The starting design was a 67-residue minibinder whose two helices lay against a largely helical LTXXQ motif family protein from Rhizobiaceae. All structures and effects described here were computed, and none was measured.

Target: MMRSLLSPAAQLSRTEDARRQTQKQLQIIERQITRRMTAILPQIARRQSGYRRGKAPDGRTLLERYRANLAGITAERQPEVDALSRRLARQEAAIAALRDRLSLSEAYPHTNREG

Starting design: MSIIERIIKKFFSMIKESIRNRLKFVPIDGGNSERIRERREEIIKSSISFYFKLLVKFFDVYEKISS

The binder's second helix laid F50, L54, F58 and V61 along a mostly nonpolar surface that included target I33, L41, L63, Y66 and L70. Its first helix added I7, F11 and M14 beside them and reached target D82, S85 and R86 with F25. Below, residues belong to the binder unless assigned to the target.

The first mutant was E42K+I65V. E42 had grazed target Q23, and I65 had rested on target P57. The replacements brought an improvement in predicted binding, and the mutant became the working design. K42 found no steady partner, while the shorter V65 met target A45. First-helix contacts also shifted, so the gain may reflect a small reseating of the binder.

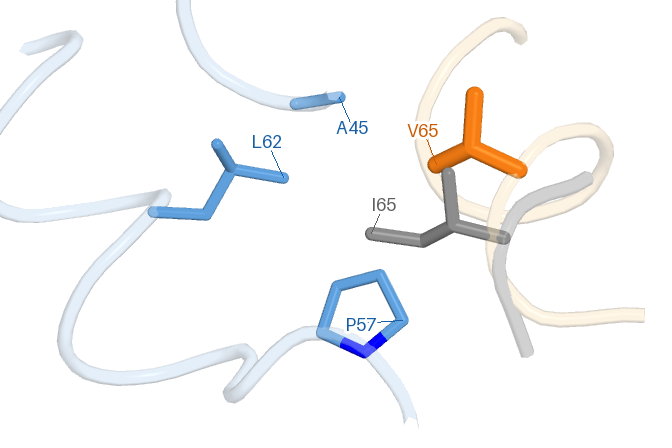
I65V beside target A45, P57 and L62, with the old side chain gray, the new one orange and target residues blue. The close-ups each come from a single predicted structure, whose polar contacts are dashed; the discussion ignores those that don't recur across predictions.

In N21L+R35I+F58W, N21 had brushed target Q78, R35 had sat near the like-charged target R99, and F58 had nestled among target L41, L62, L63 and Y66. The combination was predicted to be very detrimental to binding. No reliable pose emerged. Tryptophan may have been too bulky there, although the other replacements could share the blame.

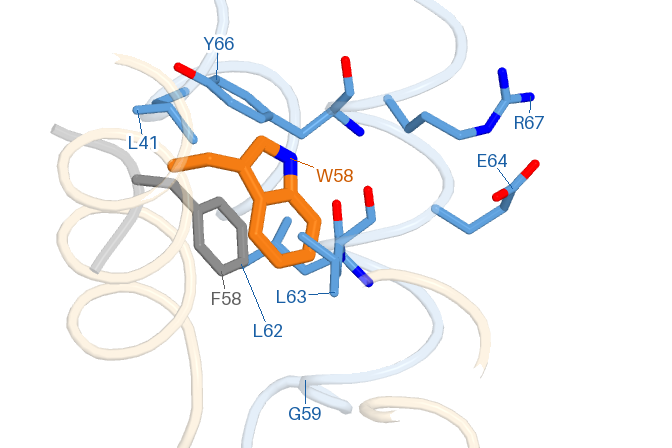
F58W overlaid on the earlier pose, among target L41, L62, L63 and Y66.

N32M+R39I+L54I+F58A altered the same phenylalanine. N32 had skimmed target A96, R39 had formed a salt bridge with target E92, and L54 had lain against target T34, M37 and L70. Modelled binding moved sharply downward, and the binder could not be placed with confidence. Alanine would leave the ring's space empty, and isoleucine cannot form a salt bridge.

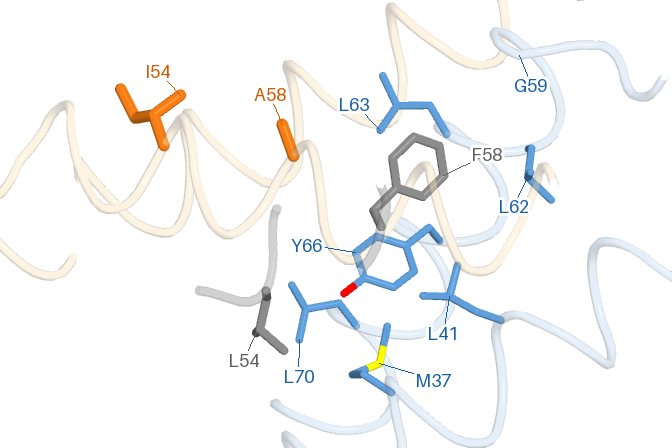
L54I and F58A overlaid on the earlier pose, near target M37, L41, Y66 and L70.

R22M+L54F+K57R+F58H revisited positions 54 and 58, along with R22, which had paired with target E30, and K57, which had touched target T34 and T38. The result was a large decline in predicted binding. The pose was uncertain; a lost ion pair and a polar ring in a nonpolar site were plausible causes.

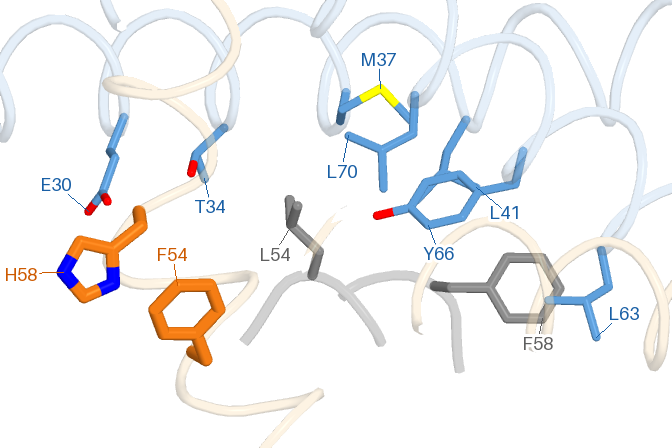
F58H and L54F overlaid on the earlier pose, near target M37, L41, L63 and Y66.

F12L+K57T combined a position that had no steady target contact with the lysine lying on target T34 and T38. Relative to the working design, it was expected to be strongly unfavorable. T57 kept only target T38, and I4 and I7 left target R60. Threonine suits helices poorly, and F12 may have supported the binder's own fold, but neither effect was isolated.

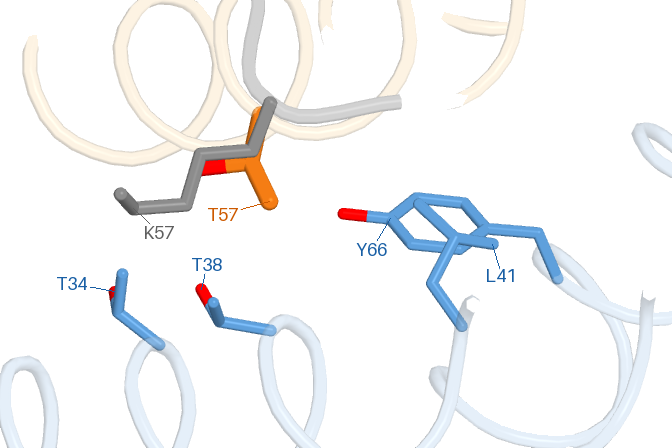
K57T near target T34, T38, L41 and Y66.

In N21H+G31M, N21 had only fleetingly met target Q78, and the loop residue G31 had no regular partner. Computed binding moved upward, and both replacements entered the working design. H21 formed a hydrogen bond with target D82, although K24 lost its salt bridge there, and M31 grazed target A96. Histidine's ability to donate a hydrogen bond to a carboxylate may have helped.

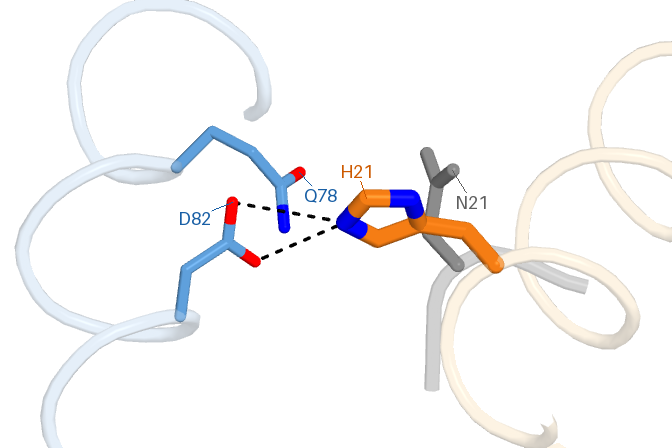
N21H beside target Q78 and D82.

I8V+I36R+K57I changed I8, at the margin of target L63; I36, which lacked a steady contact; and K57, then on target T34. Predicted binding fell steeply. I57 touched target T38, neither V8 nor R36 held a partner, and K10 left target R67. These modest shifts did not explain so large a loss, which might have arisen within the binder's fold.

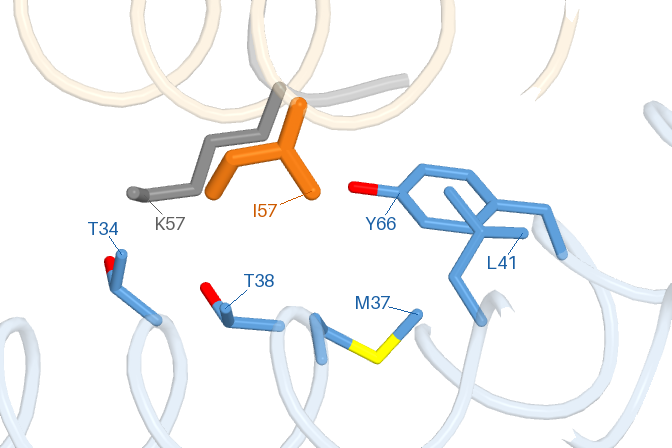
K57I near target T34, T38, L41 and Y66.

I7L+M14K+Y62W+V65P involved both helices. I7 had contacted target R60, L63 and E64, and M14 target R67, L70 and A71; Y62 and V65 had lain on target G59 and A45, respectively. The set was predicted to harm binding severely and gave no trustworthy pose. Proline could have disrupted the helix's end, and lysine could have been repelled by target R67.

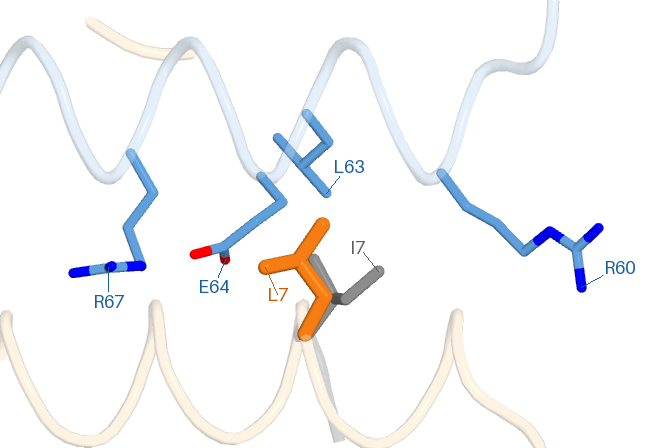
I7L overlaid on the earlier pose, near target R60, L63, E64 and R67.

M14Q+F50D replaced that methionine together with F50, which had covered target E30 and I33. In the model, binding dropped a long way, leaving the binder's position unresolved. Both sites lost nonpolar surface, and aspartate would have brought a negative charge near target E30.

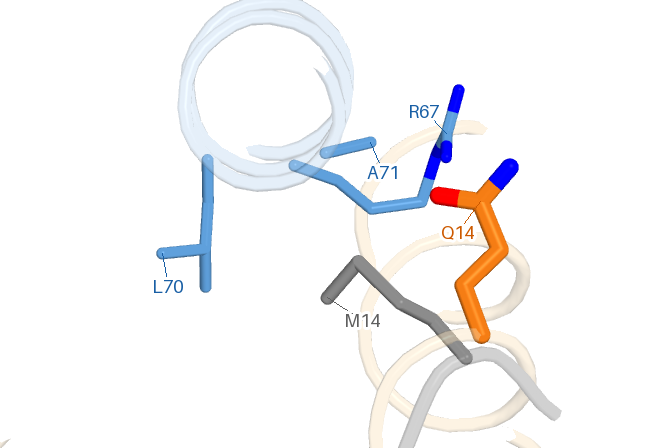
M14Q overlaid on the earlier pose, beside target R67, L70 and A71.

In I4M+L54M, I4 had leaned on target R60, while L54 had touched target T34, M37 and L70 and made a backbone hydrogen bond with target Y66. There was no appreciable shift in predicted binding, and the working design stayed as it was. Both methionines preserved those contacts, and M54 also packed against target Y66, but R22 lost its salt bridge. Flexible methionine apparently fitted without a net benefit.

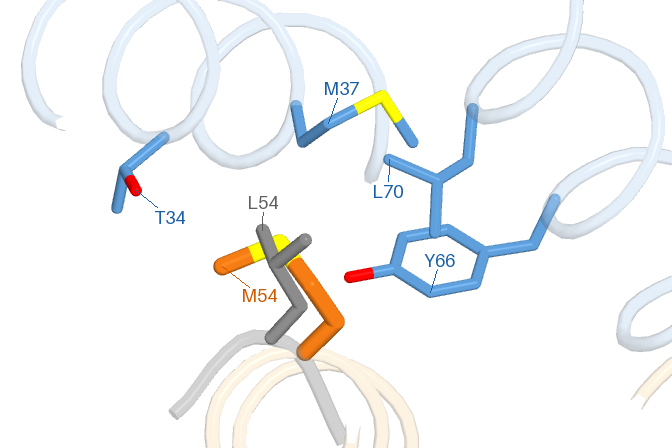
L54M among target T34, M37, Y66 and L70.

F50K+K57V took the ring from target E30 and I33 and the lysine from target T34. It was expected to be highly detrimental, and no dependable pose was found. Although K50 could in principle pair with target E30, charge seemed a poor substitute for a broad nonpolar face. Valine's weak helix preference may also have mattered.

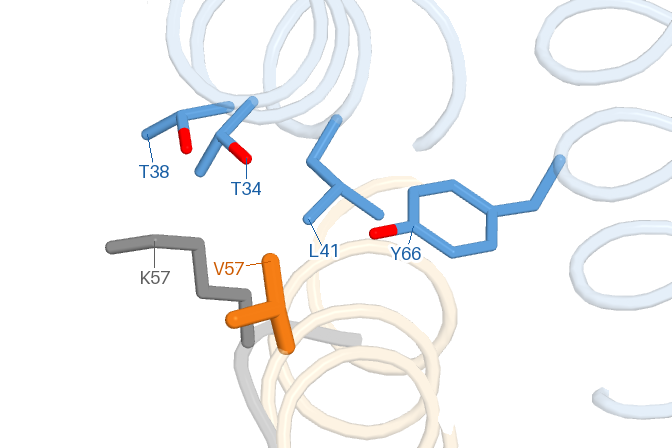
K57V overlaid on the earlier pose, near target T34, T38, L41 and Y66.

F50H+K57R altered the same residues, this time retaining a ring and a positive charge. Modelled binding moved far downward, again without a settled pose. Since K57R was chemically conservative, suspicion fell on the smaller, more polar ring at position 50.

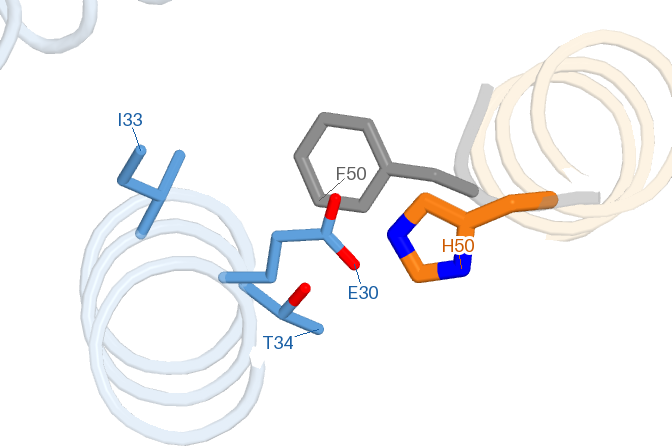
F50H overlaid on the earlier pose, beside target E30, I33 and T34.

I7T+H21G+F25I+F58M changed I7 on target R60, L63 and E64, H21 on target D82, F25 on target D82, S85 and R86, and F58 in its nonpolar site. A large decline in binding was predicted. T7 kept only target L63, G21 lost the hydrogen bond, I25 merely brushed target A89, and M58 no longer reached target L41 or L62. Smaller side chains had probably thinned the interface throughout.

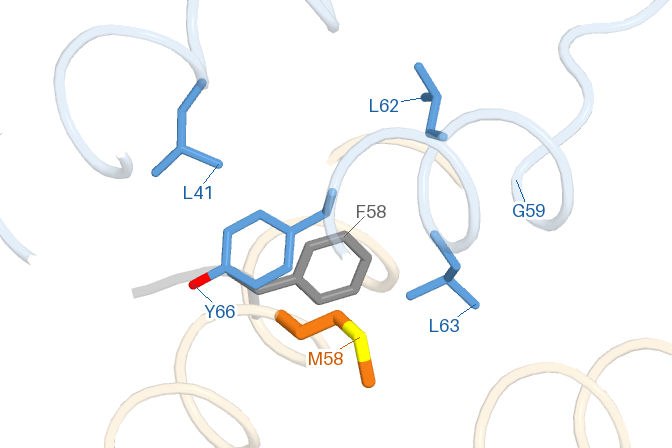
F58M near target L41, L62, L63 and Y66.

L54W+F58L enlarged the residue on target T34, M37 and L70 and shrank its neighbor on target L41, L62, L63 and Y66. The exchange was predicted to be very damaging, and the complex had no convincing arrangement. Bulk added at one position apparently could not replace bulk removed a helical turn away.

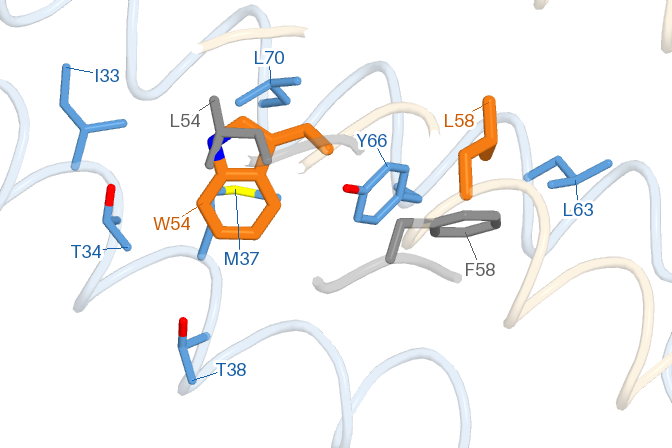
L54W and F58L overlaid on the earlier pose, near target M37, L63, Y66 and L70.

In R39S+K42R+L54Q, R39 had lain against target E92, K42 had been unengaged, and L54 had occupied its site by target T34, M37 and L70. Computed binding moved upward, making this the working design. S39 hydrogen-bonded to target E92, and R42 formed a salt bridge with the same glutamate despite the nearby target R19. Q54 hydrogen-bonded to target T34 and Y66 while still packing on target L70. The site thus appeared partly polar, although the gain belonged to the replacements together.

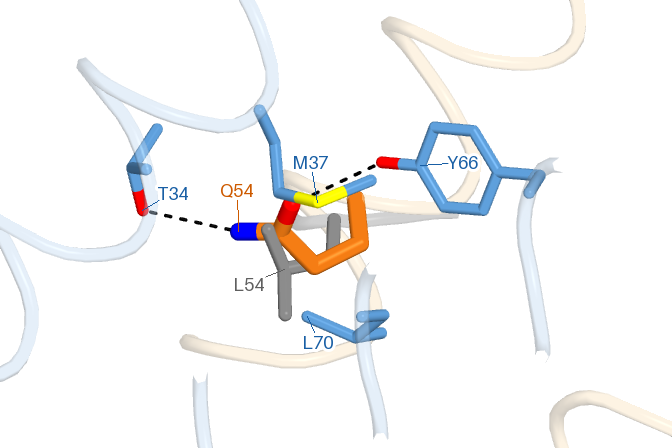
L54Q among target T34, M37, Y66 and L70.

I3P+F50L+V61A changed I3 on target G59 and R60, F50 on target E30, I33 and L70, and V61 on target L41. Predicted binding declined greatly. P3 kept target R60 and A61 kept target L41, but L50 only skimmed target E30 and T34. Nonpolar character alone was perhaps insufficient at position 50 without the ring's reach.

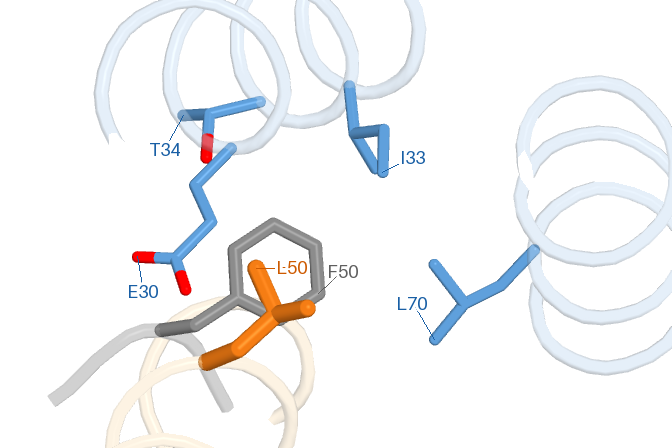
F50L near target E30, I33, T34 and L70.

In S2T+S46E+K57I+V61L, S2 had been free of the target, S46 had grazed target E30, K57 had touched target T34 and hydrogen-bonded to target T38, and V61 had rested on target L41. The combination was expected to benefit binding and was carried forward. T2 remained free, E46 hydrogen-bonded to target Q23, I57 packed against target L41 and Y66, and L61 reached target I44 as well as L41. The nonpolar patch was probably better covered. K57I had earlier accompanied a large loss, so its value could not be judged apart from its companions.

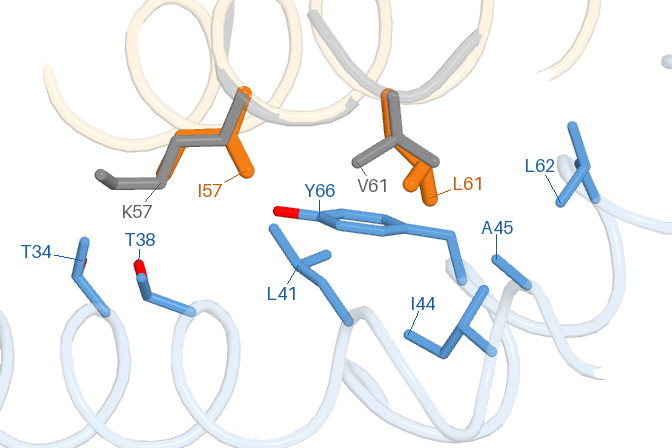
K57I and V61L near target L41, I44 and Y66.

This mutant was the best overall, with a confidently modelled interface and much better predicted binding than the start. It carried S2T+N21H+G31M+R39S+E42R+S46E+L54Q+K57I+V61L+I65V.

Final design: MTIIERIIKKFFSMIKESIRHRLKFVPIDGMNSERIRESRERIIKESISFYFKQLVIFFDLYEKVSS

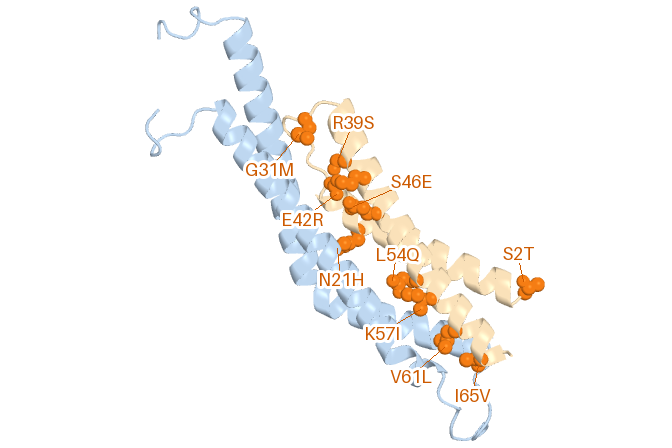
The final complex, with the target pale blue, the binder pale orange and side chains that differ from the start as orange spheres.

The predictions favored a nonpolar center anchored by F58 on target L62, L63 and Y66 and by F50 on target E30, I33 and L70. Every mutant that altered either phenylalanine fared far worse, although none changed it alone. I7 and F11 covered target L63, F25 lay on target D82, S85 and R86, and aliphatic side chains at 57 and 61 suited target L41.

Around that center, the favored designs offered matched polar groups: glutamine at 54 for target T34 and Y66, histidine at 21 for target Q78 and D82, glutamate at 46 for target Q23, and arginines at 22 and 42 for target E30 and E92. The predictions argued against smaller or polar residues at 50 and 58, extra bulk at 58 and, less directly, polar residues at 14 or casual changes to nonpolar positions that might support the binder's fold.